# Substitutions at the interface between a minibinder and NrdR

The target is the transcriptional repressor NrdR from Lachnoclostridium phytofermentans.

Target sequence: MKCPFCGKENTRVIDSRPADDCSSIRRRRQCDECSKRFTTYEKVETIPLVVIKKDNNREPYDRSKIEAGVFRSCHKRPISVDQINALVDEVENTIFNLEEKEVPSNKIGEIVMDKLKSLDAVAYVRFASVYREFKDVNTFMNELKKILDHEHV

Starting binder sequence: SKELERLFNMLMEARKKMAELGYEGDGIFEPMKKYKVDPEALKYYDLIHKIFDAIMAEIYRLRQ

Computed backbone of the complex, before any changes:
């Protein structure tokens, strides 16, 4: 690795420790030519995920927006904060496992709805009522009726 | 039910108002975007949730 002070390539690692965030390795390096020391961080290469909106505007991925939408959709449901956090973790893992630099926002919405449907069917329909179009009242009511028939006799 | 149909139509109208303000229902982004928050869009977002609560209450009332 090239020394940032003298430009010579004779540098060596003298110490390695986990960084405070536990997601990177902090390395102390010393140049054999000029004896100066410097610090480097070794991280898993991550490319910032970009979300493509319906109007073709691009925004950086923001977990907190998913959290807020899911939390609001679980209003008045017997769903713990831990369950919400676990669901958002699964959504995030699914998104990153697509291994794409840019993801349409409607794809993210479909992933969220898929996970919500497994968690709580009423929360799923509440989320969908804000974030997805239902063509007519009969389609919407049939979804709700199916859910309520499963939950209560 | 006439009441459920009325509530659903109110829901779709609130959705339409939100979309007219530039907030399409594409799944994950709230009207509360930091630099593009529109208080009117937030009002309709909150109204949609209130209407959904009313729909659920009416369904439970009809089922006992």
């Amino acid at each position: 690795m090239k020394c940032p002070f003298c430009g010579k390539e004779n540098t060596r690692v003298i110490d390695s420790r986990p960084a405070d965030d536990c997601s990177s390795i902090r390395r102390r390096r010393q140049c054999d030519e000029c004896s100066k020391r410097f610090t480097t961080y070794e991280k898993v290469e991550t490319i910032p995920l970009v979300v493509i909106k319906k109007d073709n505007n691009r925004e950086p991925y923001d977990r907190s927006k998913i959290e807020a939408g899911v939390f609001r959709s679980c209003h008045k449901r017997p769903i713990s904060v831990d369950q919400i956090n676990a669901l958002v973790d699964e959504v995030e893992n699914t998104i990153f496992n697509l291994e794409e630099k840019e993801v349409p926002s409607n794809k993210i919405g479909e992933i969220v709805m898929d996970k919500l449907k497994s968690l709580d069917a009423v929360a799923y329909v509440r989320f969908a009522s804000v974030y997805r179009e239902f063509k007519d009242v009969n389609t919407f009511m049939n979804e709700l009726k199916k859910i309520l028939d499963h939950e209560h006799v | 039910s006439k009441e459920l149909e009325r509530l659903f139509n109110m829901l779709m109208e609130a959705r339409k108002k939100m979309a007219e303000l530039g907030y399409e229902g594409d799944g994950i982004f709230e009207p509360m975007k930091k630099y593009k928050v529109d208080p009117e869009a937030l009002k309709y977002y909150d109204l949609i949730h209130k209407i959904f609560d009313a729909i659920m209450a009416e369904i439970y009332r009809l089922r006992q």

All structures and binding outcomes described here are computed predictions, and none comes from an experiment.

## The middle of helix 3

The first variant puts Phe52Tyr into the starting binder, and predicted binding is weaker. Phe52, in the binder's third helix, rests against target Val122, Val125, Arg126 and Phe140. Tyrosine adds a hydroxyl that may be hard to fit into this largely nonpolar patch, but the variant cannot be placed reliably on the target, so its contacts are unknown. The starting design remains the incumbent, the best so far, on which the next variant is built and against which it is judged.

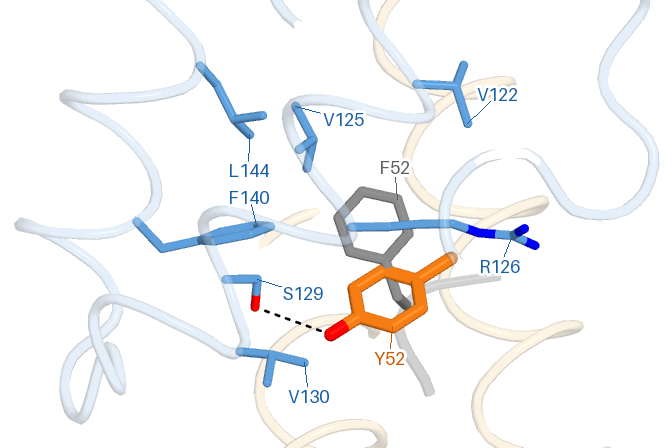
Phe52Tyr is shown with the old side chain in gray, the new one in orange and target residues, including Val122, Val125, Arg126 and Phe140, in blue. Throughout, dashed lines are the polar contacts of just the one model drawn; the text counts only contacts that most of the models share.

Phe52Ala is predicted to boost binding greatly. Alanine still meets target Val125 and Arg126 but no longer reaches Val122 or Phe140. Among other shifts, binder Leu11 settles against target Ser129. The likely reading is that an aromatic ring crowds this spot, whereas a methyl group lets the helix seat comfortably. This variant becomes the incumbent.

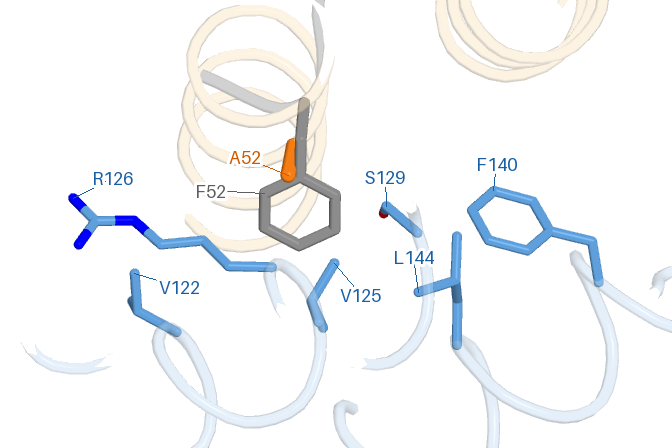
Phe52Ala is shown among target Val122, Val125, Arg126, Ser129 and Phe140.

## Helix 2 and the loop before it

With Phe29Gln, predicted binding is about the same. The phenylalanine in helix 2 lies against target Lys65, Ile66, Ile108 and Tyr131, while glutamine contacts target Val51 and Lys65. Binder Glu30 also loses its salt bridge to target Lys65. A fairly long polar side chain can apparently stand in for the ring, but the incumbent keeps Phe29.

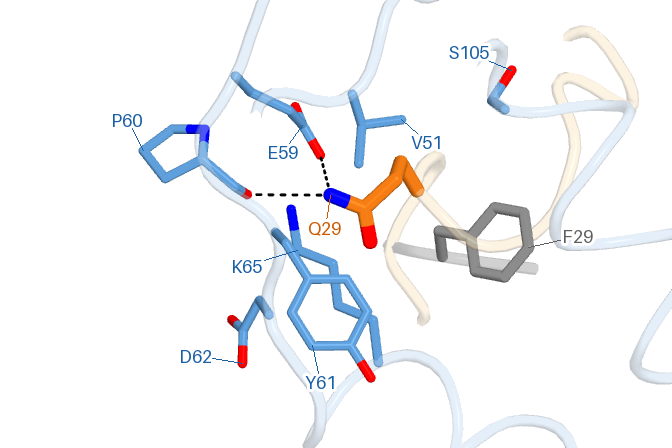
Phe29Gln appears with target Val51, Glu59, Tyr61 and Lys65.

Met10Gln + Asp26Ala + Pro31Val leaves the modelled interaction essentially unchanged. Binder position 10 has no lasting contact with either side chain. In the loop, Asp26 hydrogen-bonds to target Ser105 and the backbone of target Lys54, whereas alanine simply leans on that serine. Val31 loses the proline's contact with target Ala68, which binder Met32 picks up. Losses and gains may cancel, and none of these substitutions is kept.

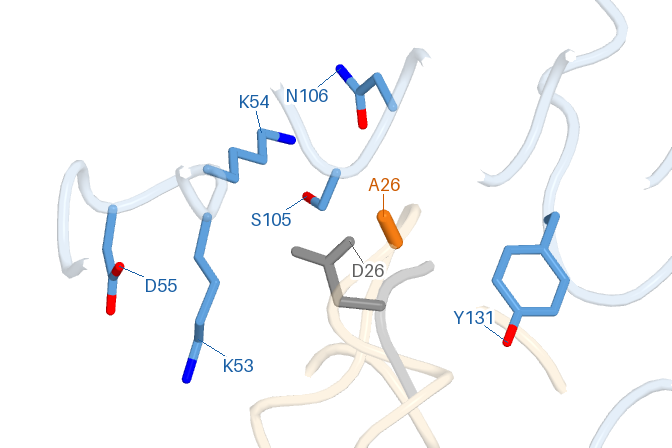
Asp26Ala is drawn beside target Lys53, Lys54 and Ser105.

## Charged and aromatic positions across the helices

Ser1Asn + Asp53Glu is predicted to diminish binding sharply. Binder Ser1 only grazes target Met141, and asparagine makes no stable contact. In helix 3, Asp53 forms a salt bridge with target Arg126, and glutamate keeps that bridge while also pressing against the arginine. Its extra methylene may fit poorly, but the contacts do not explain so large a loss, and the two substitutions are not tested apart. The incumbent stands.

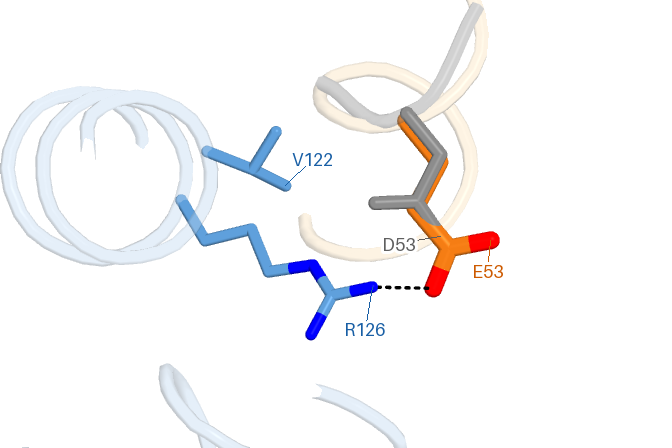
Asp53Glu is shown facing target Val122 and Arg126.

For Arg15Lys + Ile55Val + Arg63Tyr, predicted binding holds roughly level. In helix 1, Arg15 hydrogen-bonds to the backbone of target Arg132, and lysine reaches the backbones of target Ser129 and Val130 as well. Binder Val55 preserves the isoleucine's contacts with target Phe140 and Leu144. Binder Tyr63 stays on target Leu148 but gives up the arginine's salt bridge to target Glu151 and its contact with target His152. The replacements seem to do much the same work overall, and they are not carried forward.

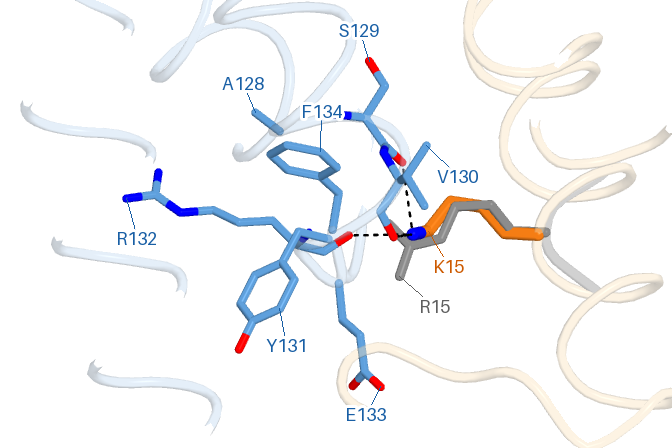
Arg15Lys is drawn alongside the target segment from Ala128 to Phe134.

Asp26Ala + Phe29Tyr + Asp46Asn makes no appreciable difference to predicted binding. Binder Ala26 loses the aspartate's hydrogen bonds. Tyr29 spreads over target Val51, Glu59, Tyr61, Asp62, Lys65 and Ile108, and hydrogen-bonds to the backbone of that Asp62. In helix 3, Asn46 replaces a salt bridge to target Arg72 with a hydrogen bond, suggesting that a neutral polar group can serve there. The incumbent is unchanged.

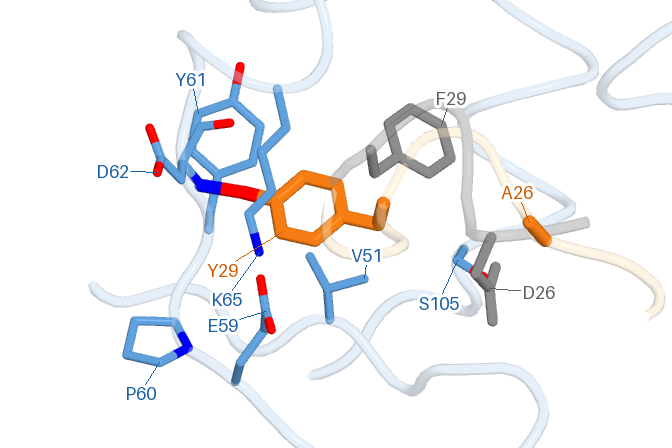
Phe29Tyr and Asp26Ala appear with target Val51, Glu59, Asp62, Lys65 and Ser105.

With Asp53Leu, the modelled interaction gets much weaker. Leucine still touches target Arg126 but cannot form the aspartate's salt bridge, and no other contact changes. The two side chains branch at the same carbon, so the loss probably reflects the missing negative charge more than shape. The binder keeps Asp53.

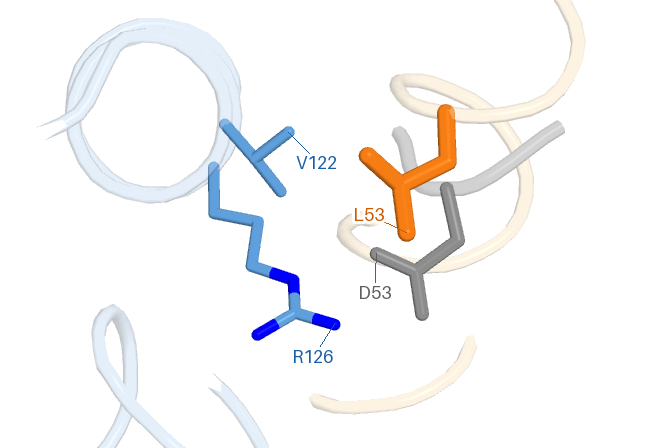
Asp53Leu is shown next to target Val122 and Arg126.

Phe29Ala + Asp46Trp + Ala52Thr gives far weaker predicted binding. Binder Ala29 makes a backbone hydrogen bond with target Lys65 and touches target Ala68, but abandons target Ile66, Ile108 and Tyr131. Binder Trp46 lies against target Arg72 and His75 with no salt bridge. Thr52 adds a hydrogen bond to target Ser129, yet puts a branched side chain where space seems tight. Any of the three could be responsible, and all are dropped.

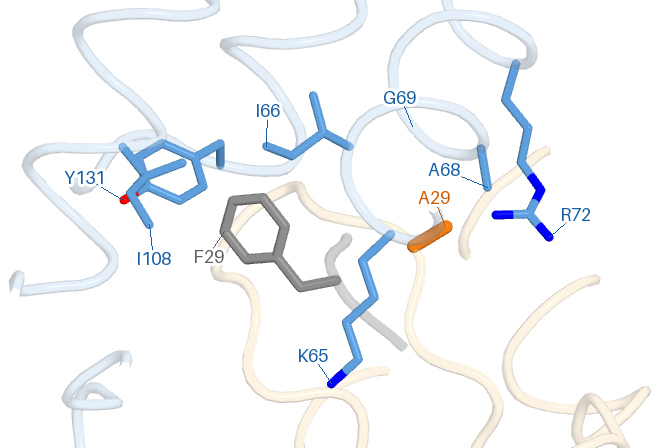
Phe29Ala is drawn among target Lys65, Ile66, Ala68, Ile108 and Tyr131.

## Along the length of helix 3

Asp53Glu + Arg63Gln is predicted to diminish binding. Binder Glu53 keeps the salt bridge to target Arg126 and touches target Val122, while its neighbor Ala52 loses contact with the arginine. Gln63 exchanges contacts with target Leu148, Glu151 and His152 for a hydrogen bond to target Asp149. Both variants containing Glu53 lose ground, which hints that length matters as well as charge, though neither isolates it. The incumbent stays.

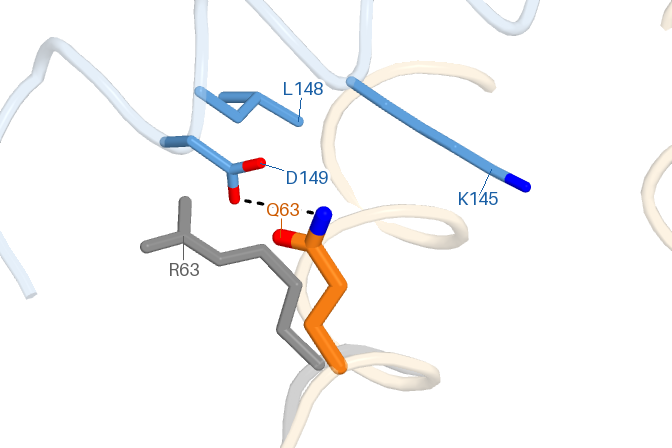
Arg63Gln is shown near target Lys145, Leu148 and Asp149, with the old binder superimposed on the new pose.

After His49Ala + Met56Thr, the modelled interaction is weaker. Binder His49 sits against target Arg72 and Arg126, whereas alanine hardly reaches the latter. Met56 covers target Ala121, Val122 and Val125, while the shorter threonine contacts target Leu148 instead. Shortening both side chains plausibly leaves this face underfilled, despite a new hydrogen bond from binder Tyr45 to target Ser73. Neither substitution is retained.

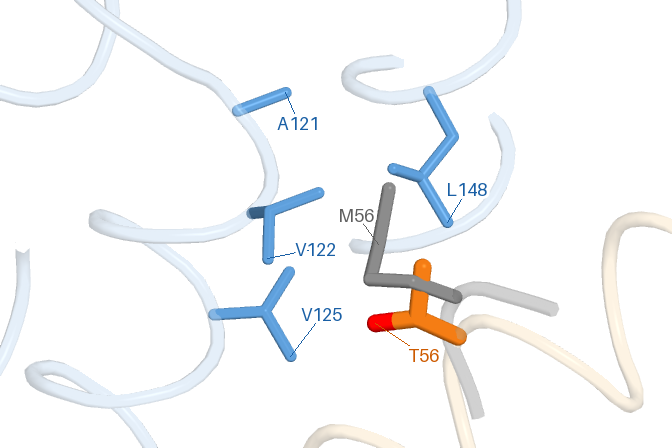
Met56Thr appears with target Ala121, Val122, Val125 and Leu148.

Asp46Pro weakens predicted binding by a wide margin. The salt bridge to target Arg72 disappears and proline finds no lasting contact, although binder Tyr45 gains hydrogen bonds to target Arg72 and Tyr131. Since a variant with neutral Asn46 holds level, lost charge is unlikely to be the whole cause. Proline lacks a backbone amide hydrogen and probably disturbs helix 3. The incumbent keeps Asp46.

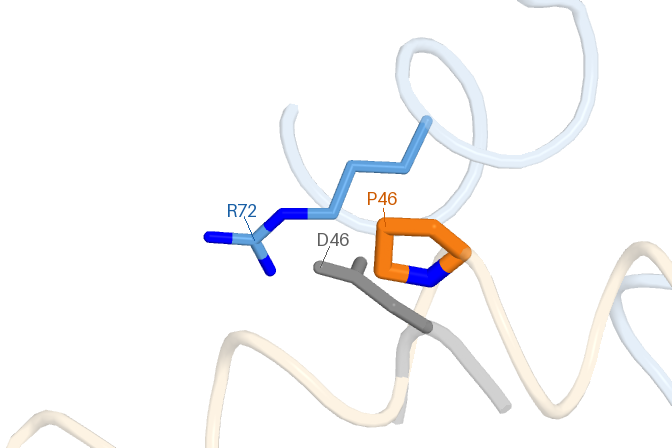
Asp46Pro is shown opposite target Arg72.

With Glu5Tyr + Tyr60Leu + Arg63Ala, predicted binding is weaker. Binder position 5 touches target Val137 either way. Leu60 rests on target Leu148, where tyrosine only skims target Ala121, Val122 and Glu151. Ala63 loses all of the arginine's contacts, including the salt bridge to target Glu151. That loss is a plausible cause, but it cannot be separated from the other changes. The variant is set aside.

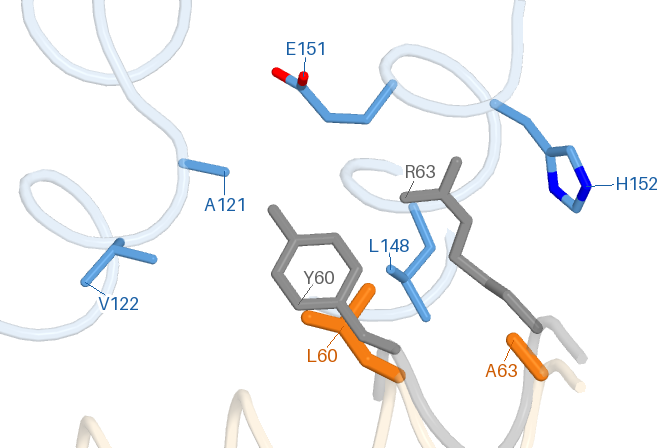
Tyr60Leu and Arg63Ala are drawn with target Ala121, Val122, Leu148, Glu151 and His152.

## The loop and the face of helix 2

Asp26Ala + Pro31Val + Tyr35Ile is predicted to boost binding. Binder Ala26 gives up the aspartate's hydrogen bonds, and position 31 moves from target Ala68 to target Tyr131. Ile35 lies against target Arg72, where tyrosine has no stable contact. Binder Glu30 loses its salt bridges to target Lys53 and Lys65 but escapes the like charge of target Glu59, and binder Arg15 gains hydrogen bonds to the backbones of target Ser129 and Val130.

Helix 2 seems to reseat on its new nonpolar side chains, which suit a tyrosine ring and the hydrocarbon stem of an arginine. Asp26Ala + Pro31Val is neutral alongside Met10Gln, so Ile35 may be important, though it is never tested alone. All three substitutions enter the incumbent.

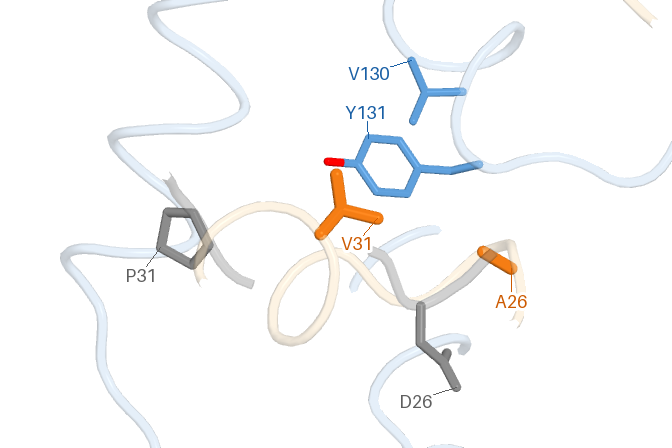
Asp26Ala and Pro31Val are shown by target Val130 and Tyr131, with the old binder superimposed on the new pose.

Ala26Leu + Gly27Trp + Phe29Ser makes the modelled interaction weaker. Binder Leu26, like alanine, only brushes target Tyr131. Trp27 reaches target Lys53, Ile66, Ser105 and Ile108 and hydrogen-bonds to target Glu59. Ser29, however, keeps only target Lys65 from the phenylalanine's broad footprint, and binder Glu30 loses hydrogen bonds to target Lys54 and Ser105. The tryptophan may not make up for the missing ring, or the loop may need glycine's flexibility. The incumbent is retained.

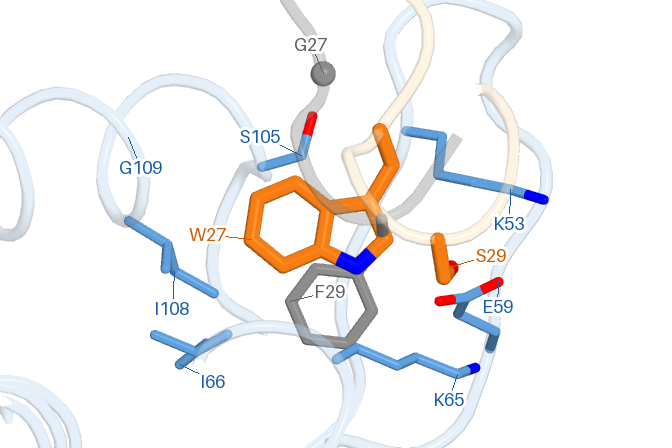
Phe29Ser and Gly27Trp appear among target Lys53, Glu59, Lys65, Ile66, Ser105 and Ile108.

With Tyr23Leu + Lys33Asp, the modelled interaction gets stronger. In the loop, Leu23 lightly touches target Lys54, whereas tyrosine has no persistent partner. In helix 2, Lys33 sits near the like charge of target Lys53, while aspartate forms a salt bridge with target Lys65, albeit close to the negative target Glu59. The backbones of binder Ile28 and Phe29 also gain hydrogen bonds to target Ser105. The charge reversal is an appealing explanation, but the loop substitution may contribute too. Both are kept.

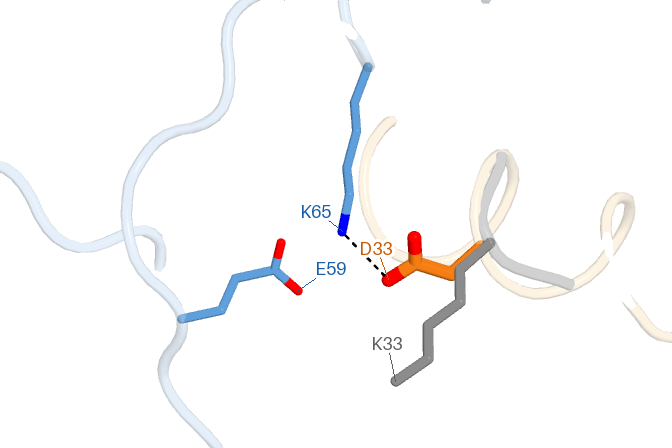
Lys33Asp is shown with target Glu59 and Lys65.

## The whole interface

The best design overall carries Tyr23Leu + Asp26Ala + Pro31Val + Lys33Asp + Tyr35Ile + Phe52Ala. Its predicted binding is far stronger than that of the starting binder, and its interface is modelled with confidence.

Final binder sequence: SKELERLFNMLMEARKKMAELGLEGAGIFEVMDKIKVDPEALKYYDLIHKIADAIMAEIYRLRQ

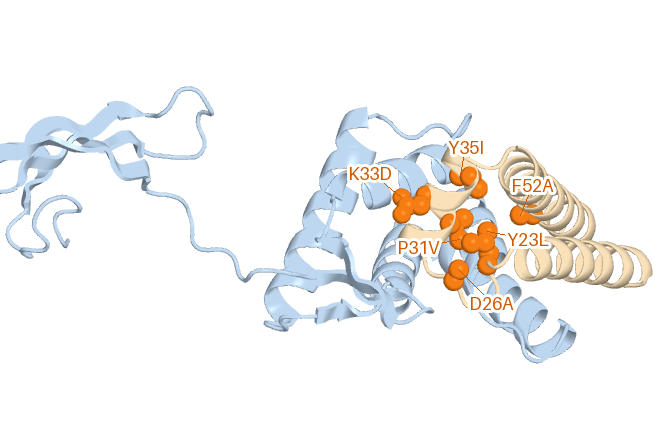
The whole final complex has the target in pale blue and the binder in pale orange, with side chains that differ from the start as orange spheres.

The predictions favor a binder that covers the target's nonpolar helical surfaces without crowding them. Binder Phe8, Leu11 and Ile55 gather around target Phe140, while Ile59 meets target Leu144 and Leu148. The clearest preferences, supported by single substitutions, are a small alanine at binder position 52, against target Val125 and Arg126, and an aspartate at 53 to pair with that arginine.

Less directly, the combined variants favor keeping binder His49 and Met56, and a side chain at 63 that reaches target Leu148. Arginine or lysine at binder position 15 can bond to the target backbone near Arg132, and aspartate or asparagine appears acceptable at 46. In helix 2, the predictions favor a sizeable residue at 29, Val31 against target Tyr131, Ile35 against target Arg72 and Asp33 beside target Lys65, accompanied by Leu23 and Ala26 in the binder's loop.

They argue against an aromatic ring at binder position 52, leucine at 53 and proline at 46. With less certainty, they also disfavor glutamate at 53 and short side chains at 29, 49, 56 and 63.